Sequence changes in an antibody Fv modelled against a peptidoglycan binding-like domain

The target was a peptidoglycan binding-like domain-containing protein from Sulfurovum sp. bin170.

Target sequence: MNETDFESLKLGCQGSMVLIAQKMLNSIGYQLEENGDFDIKMEQAVRDFQIDSNSLAVNGVIDSETMIAIDTAISLQKAS

Starting Fv, numbered sequentially along each chain: VH: QVQLQQSGPELVRPGASVKMSCKASGYNSIFFTIHWVKQRPGQALEWIGMISLLTGDATLNQKFRGKATLNVDKSSNTAYMQLSSLTSEDSAVYYCARILSSESYWGQGTTLTVSS VL: DIQMTQSPASLSASVGETVTITCRASENIRGYLTWYQQKQGKSPQLLVYNGDDLAEGVPSRFSGSGSGTQFSLKINSLQPEDFGGYFCQHRFNSVLTFGGGTKLEVK

This is the structural model for those sequences.
Amino acid sequence: MNETDFESLKLGCQGSMVLIAQKMLNSIGYQLEENGDFDIKMEQAVRDFQIDSNSLAVNGVIDSETMIAIDTAISLQKAS
Amino acid sequence: QVQLQQSGPELVRPGASVKMSCKASGYNSIFFTIHWVKQRPGQALEWIGMISLLTGDATLNQKFRGKATLNVDKSSNTAYMQLSSLTSEDSAVYYCARILSSESYWGQGTTLTVSS
Amino acid sequence: DIQMTQSPASLSASVGETVTITCRASENIRGYLTWYQQKQGKSPQLLVYNGDDLAEGVPSRFSGSGSGTQFSLKINSLQPEDFGGYFCQHRFNSVLTFGGGTKLEVK
């Protein structure tokens, strides 16, 4: 993913990138509807993840830094 | 099942230090951030701070700077809190907790009694 | 930092009555308010999250409402097991803020 081309995903967003993010979050233990709609439950899950990372802004918005951190967490879960 | 198991009650003298523990277990517990919370008898809860079990990075309530120190042992998935320069005001139940948007998990509490 | 003002501090009521407890946030927190029940000598138990969502296993006589800065917890038709402590909580980033608590006592 090219960071300069990444558009943040946030409450109200729809589409394939939201669907991908839902699948990624579910793979590390969140329980989101995989429907491509960024709803309030998804915003809360992103906030919870950002808190657990302890290095990200906690705003419920998936920017490039948050997406990279989610991908890293997926890799760490598989290694463990 | 997510569980937080805290160390047993402590009876200590004023001026001493004490260290209490909170062992996390359950799905994805290596990613947990653990909150510490103080509750004096009959009083409201006070947030002490938070620590990441994964990174050891901690955030403290300014009120508890110099009083509380938070640490982790990654190999045992255990958070620790040390309280220093104890006074009777530190007598309380101390909880560790994992607080999420739609879930919360609390340890059973550690009772600290500071008695002359 | 955000302050949570909870009222009343204590409340006497009889079984079968309906009671309401309130929390006010010093800033707009949208719907991000949590309610807990705490029996004496026990750890807090989650009741309501996101302002109005009931936690698993919580009886439907409990309901949360509100948004922005004003939130309420309502308990319809009090049961004997409902007497005890209640408090609200907000989480902003990594920081927790708790309301002062409400003691619900049998009249």
């Amino acid at each position: 993913m090219n960071e300069t081309d990444f558009e943040s995903l946030k409450l109200g967003c729809q589409g394939s990138m939201v669907l991908i993010a839902q699948k990624m979050l579910n793979s590390i233990g969140y329980q989101l509807e995989e429907n491509g709609d960024f709803d309030i439950k998804m915003e809360q899950a992103v906030r919870d993840f950002q808190i657990d990372s302890n290095s990200l802004a906690v705003n419920g918005v998936i920017d490039s830094e948050t997406m990279i951190a989610i991908d890293t967490a997926i890799s760490l879960q598989k290694a463990s | 099942q997510v569980q937080l198991q805290q160390s047993g009650p402590e009876l200590v003298r004023p001026g001493a230090s004490v260290k209490m523990s909170c062992k996390a277990s359950g799905y994805n517990s290596i990613f947990f951030t653990i909150h510490w919370v103080k509750q004096r008898p009959g009083q409201a809860l006070e947030w002490i701070g938070m620590i990441s079990l994964l990174t050891g990075d901690a955030t403290l309530n300014q009120k508890f700077r110099g009083k509380a120190t938070l640490n982790v042992d990654k190999s045992s998935n255990t958070a620790y809190m040390q309280l220093s320069s104890l006074t009777s005001e530190d007598s309380a139940v101390y909880y560790c907790a994992r607080i999420l948007s739609s879930e919360s998990y609390w340890g059973q509490g550690t009772t600290l009694t500071v008695s002359s | 930092d955000i302050q949570m003002t909870q009222s009343p501090a204590s409340l006497s009521a009889s079984v079968g009555e309906t009671v309401t407890i309130t929390c006010r946030a010093s800033e707009n927190i949208r719907g991000y308010l949590t309610w807990y029940q705490q029996k004496q000598g026990k750890s807090p138990q989650l009741l309501v999250y996101n302002g109005d969502d009931l936690a698993e296993g919580v009886p439907s006589r409990f309901s949360g409402s509100g948004s922005g800065t004003q939130f309420s917890l309502k308990i319809n038709s009090l049961q004997p097991e409902d007497f005890g402590g209640y408090f609200c909580q907000h989480r902003f980033n990594s920081v927790l803020t708790f309301g002062g608590g409400t003691k619900l006592e049998v009249k």

All structures and effects on binding were computed, and none was measured.

Step 1 changed F to Y at position H:32, D to E at H:57 and A to L at H:58 (H: and L: mark the antibody's heavy and light chains; target residues have no prefix). The rank was essentially unchanged. H:E57 gained a hydrogen bond to N54, but L:N50 lost one to Q44, and neither H:Y32 nor H:L58 made steady contact. The starting design remained the parent sequence.

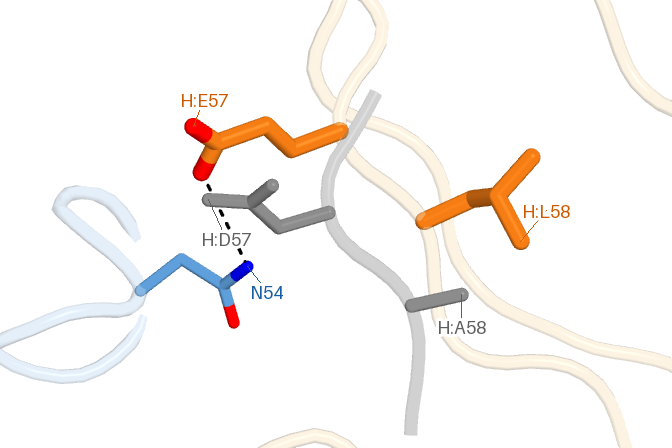
D to E at H:57 and A to L at H:58 near N54, with old side chains gray, new ones orange and target residues blue. Dashes in these pictures mark polar contacts in a single prediction; the text counts only contacts that most of the models share.

Step 2 changed Y to T at position H:27, M to T at H:50 and S to K at H:101. The variant ranked far lower and could not be docked reliably. H:S101 had hydrogen-bonded to Q44 and D48, where a long lysine may not fit, although the bond from H:Y27 to Q77 was also removed.

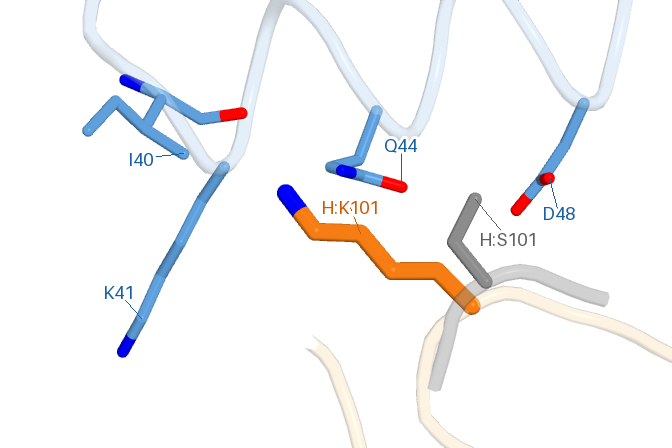
S to K at H:101, overlaid on the parent pose, with I40, K41, Q44 and D48.

Step 3 combined Y to F at position H:27, F to Y at H:32 and A to L at H:58. The modelled interface deteriorated. Lacking the tyrosine hydroxyl, H:F27 could not bond to Q77; it also left G29, and the pose shifted. The other two changes had been tolerated in step 1, which cast suspicion on H:27.

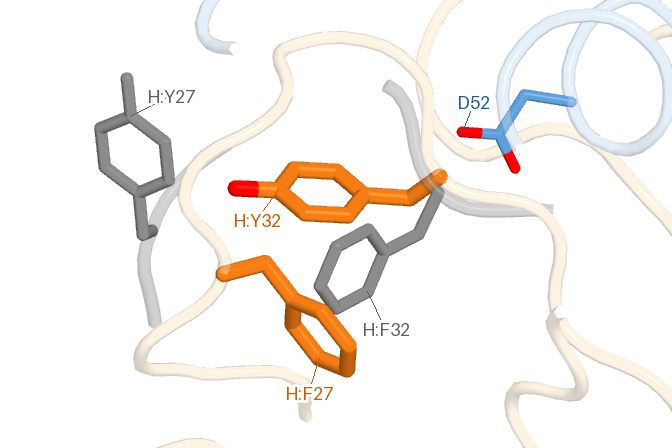
Y to F at H:27 and F to Y at H:32 with D52, the parent overlaid on the new pose.

Step 4, N to E at position L:50 with R to L at L:91, was predicted to weaken binding. L:E50 traded a hydrogen bond to Q44 for a salt bridge with R47. L:L91 still lay against I51 but could not pair with D48, and the pose moved. The new ion pair apparently did not make up for the losses.

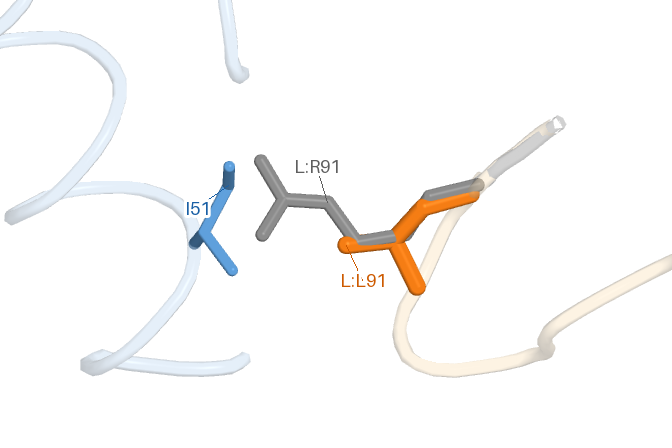
R to L at L:91 beside I51, the parent overlaid on the new pose.

Step 5 changed T to A at position H:33 and L to F at H:54. The design ranked higher and became the parent sequence. In CDR-H2, leucine had only grazed L76, whereas the larger aromatic ring packed against S53, A73 and L76. H:A33 gave up a hydrogen bond to D52 but stayed in contact, while H:S52 gained a bond to the D52 backbone and H:T59 one to N54. Together the changes seemed to seat CDR-H2 more closely.

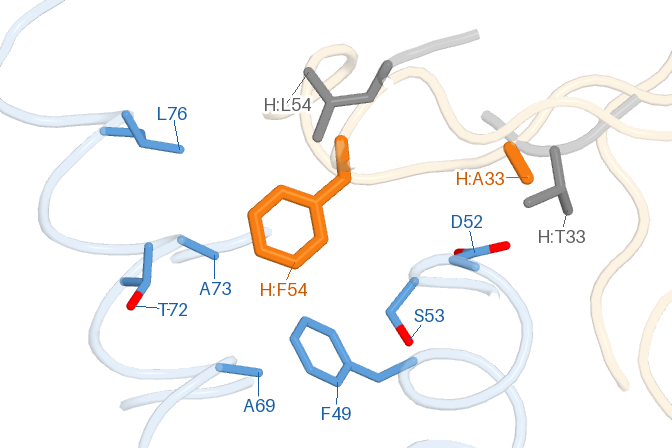
L to F at H:54 and T to A at H:33, with target residues including D52, S53, A73 and L76.

Step 6 introduced Y to T at position H:27, D to S at H:57 and L to N at H:100. The modelled interface improved, and all three were carried forward. H:D57 had only skimmed the target, but the small, neutral serine allowed several hydrogen bonds with the N54 side chain and backbone, the likeliest source of the gain. H:Y27 had already lost steady contact in the parent, and H:N100 rested on D48 as leucine had.

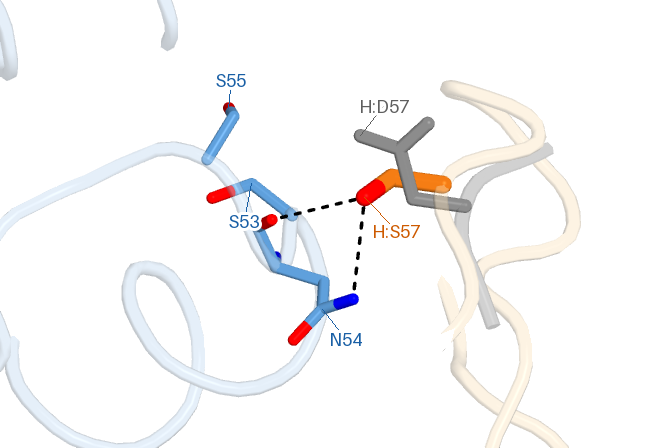
D to S at H:57 beside S53, N54 and S55.

Step 7 changed S to W at position H:52, N to K at H:100 and N to Y at L:93. The variant was predicted to bind far worse. H:W52 bonded to the backbone of I51 and D52, but H:F54 lost its packing on D52 and S53, and H:T55 its bond to S53. The bulky indole probably displaced these neighbours. The other two positions kept their contacts with D48 and V58.

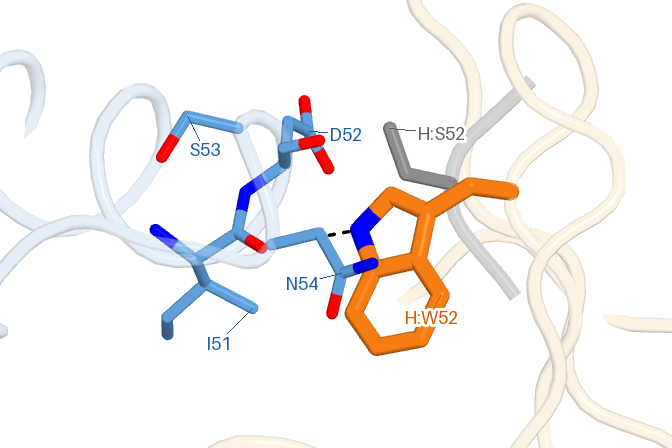
S to W at H:52 with I51, D52, S53 and N54.

Step 8, comprising S to H at position H:52, A to I at H:58 and T to L at H:59, ranked lower. Histidine lost the serine's bond to the D52 backbone, and leucine could not replace the threonine's bond to N54. A new backbone bond from H:I58 to N54 evidently did not compensate, and the pose shifted.

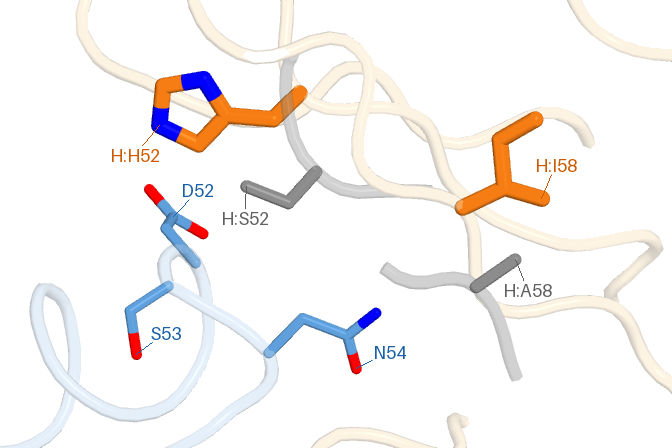
S to H at H:52 and A to I at H:58 with D52, S53 and N54.

Step 9 changed S to E at position H:52, Y to L at L:32 and S to I at L:94. The design was expected to be a much weaker binder, and no dependable pose emerged. Both light-chain residues had made only marginal contact, so a plausible cause was the larger, negatively charged H:E52 next to D52.

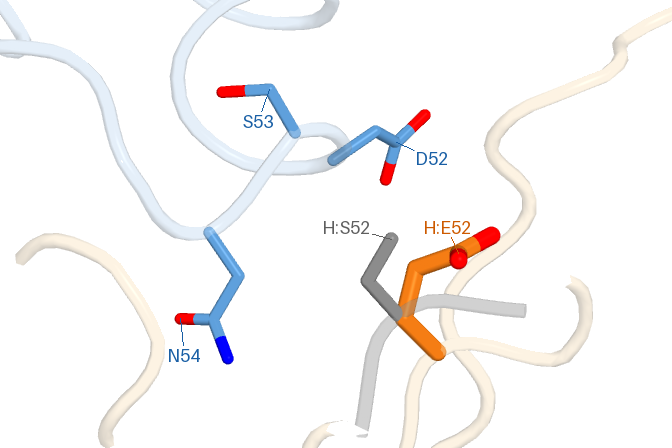
S to E at H:52 near D52, S53 and N54.

Step 10 made the changes F to S at position H:54, N to L at H:100 and R to I at L:30. The modelled interface deteriorated. In this parent H:F54 covered F49, D52 and S53, and serine held none of those contacts. H:L100 still met D48, and L:30 had no steady contact before or after.

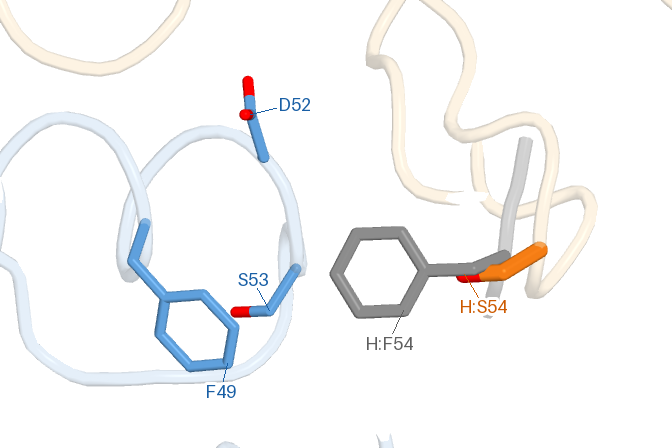
F to S at H:54 with F49, D52 and S53.

Step 11 paired F to S at position H:54 and N to L at H:100 with G to T at L:31, and it ranked lower. The ring's packing vanished again, while L:31 stayed off the target. The repeat implicated the shared heavy-chain changes, most likely the loss of H:F54.

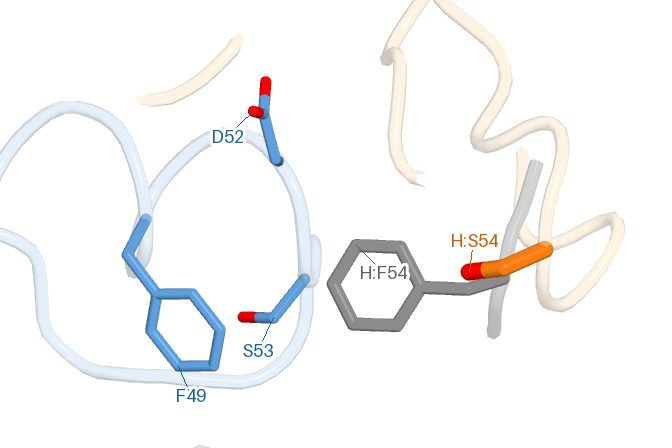
F to S at H:54 in the step 11 variant, with F49, D52 and S53.

Step 12 changed I to L at position H:30, F to S at H:54 and T to W at H:59. This was predicted to weaken binding greatly. H:L30, like isoleucine, only brushed S80. Besides the missing ring at H:54, H:W59 leaned on N54 without the threonine's hydrogen bond, which may have deepened the decline.

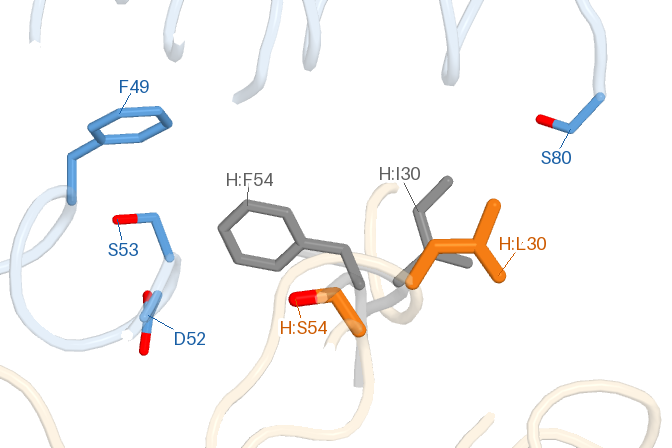
F to S at H:54 and I to L at H:30 with F49, D52, S53 and S80.

Step 13 changed F to L at position H:31, N to M at L:93 and S to K at L:94. The design was predicted to bind better and became the parent sequence. H:L31 left Q77 but kept the nonpolar contacts with I28 and A73, and H:I30 gained L76. L:M93 retained contact with V58. The longer L:K94 hydrogen-bonded to N54, which serine had scarcely reached. No single change could be credited.

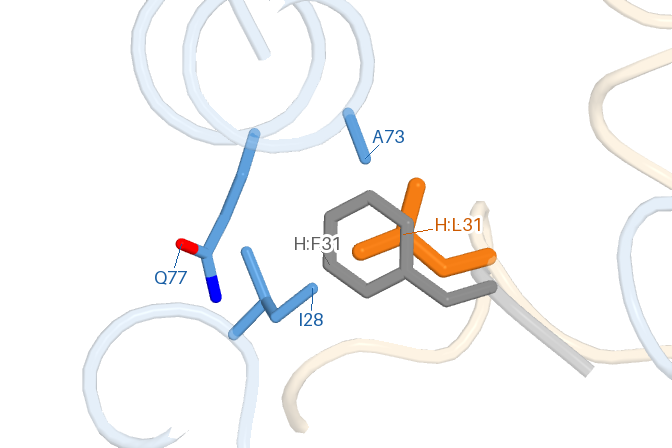
F to L at H:31 with I28, A73 and Q77.

Step 14, with L to F at position H:31, A to M at H:33 and S to N at H:101, ranked far lower and gave no reliable pose. Phenylalanine had been accommodated at H:31 before, so crowding was more probable at H:33, against D52, or at H:101, against Q44 and D48.

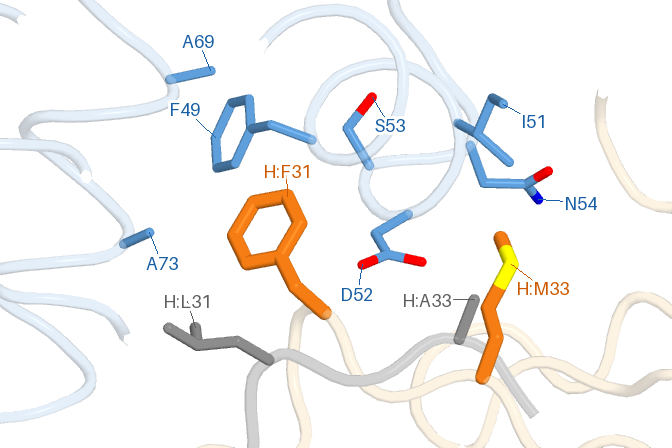
L to F at H:31 and A to M at H:33, with target residues including F49, D52 and A73.

Step 15 changed L to D at position H:31, A to I at H:33 and Y to V at L:32. The modelled interface deteriorated sharply, and the antibody adopted a different pose. H:D31 left I28 and A73 for Y30 and Q31, lying near the like-charged D48. H:I33 moved from D52 to G29, and L:V32 met I51. A charge on a nonpolar patch and added bulk at H:33 could both have disfavoured the parent pose.

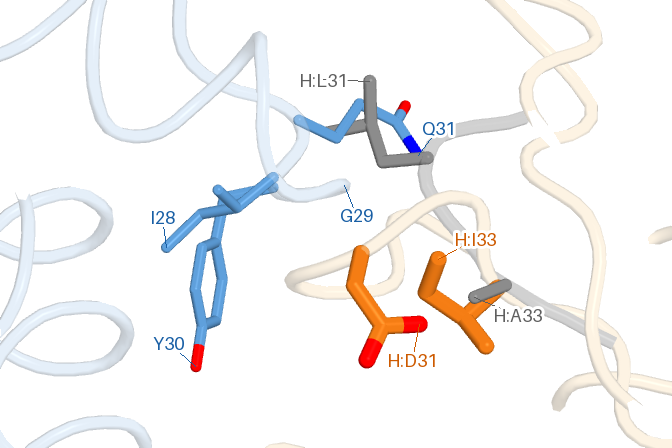
L to D at H:31 and A to I at H:33 with I28, G29, Y30 and Q31, the parent overlaid on the new pose.

The best design carried the changes from steps 5, 6 and 13. It ranked far higher than the start, and its interface was predicted with confidence.

Final sequence: VH: QVQLQQSGPELVRPGASVKMSCKASGTNSILFAIHWVKQRPGQALEWIGMISLFTGSATLNQKFRGKATLNVDKSSNTAYMQLSSLTSEDSAVYYCARINSSESYWGQGTTLTVSS VL: DIQMTQSPASLSASVGETVTITCRASENIRGYLTWYQQKQGKSPQLLVYNGDDLAEGVPSRFSGSGSGTQFSLKINSLQPEDFGGYFCQHRFMKVLTFGGGTKLEVK

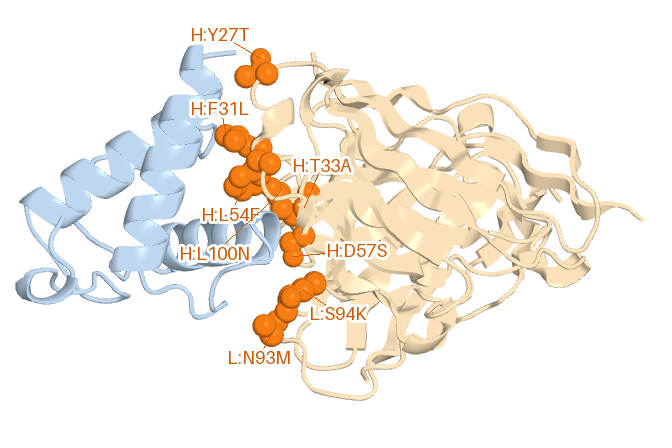
The final complex, with the target pale blue, the binder pale orange and side chains that differ from the start as orange spheres.

The predictions favoured salt bridges from H:R98 to D52 and from L:R91 to D48, with a small hydroxyl side chain at H:101 also bonding to D48. They favoured an aromatic ring at H:54 against F49, D52 and S53, and nonpolar residues at H:30 and H:31 against I28, A73 and L76. The stretch from D52 to N54 was best served by small hydrogen-bonding residues (H:S52, H:T55, H:S57 and H:T59), with L:K94 reaching N54 from the light chain. Because changes were always made in groups, the features to avoid were inferred: larger side chains at H:33, H:52 and H:101, acidic ones at H:31 and H:52, a small polar one at H:54, and hydrophobic replacements at H:59 and L:91.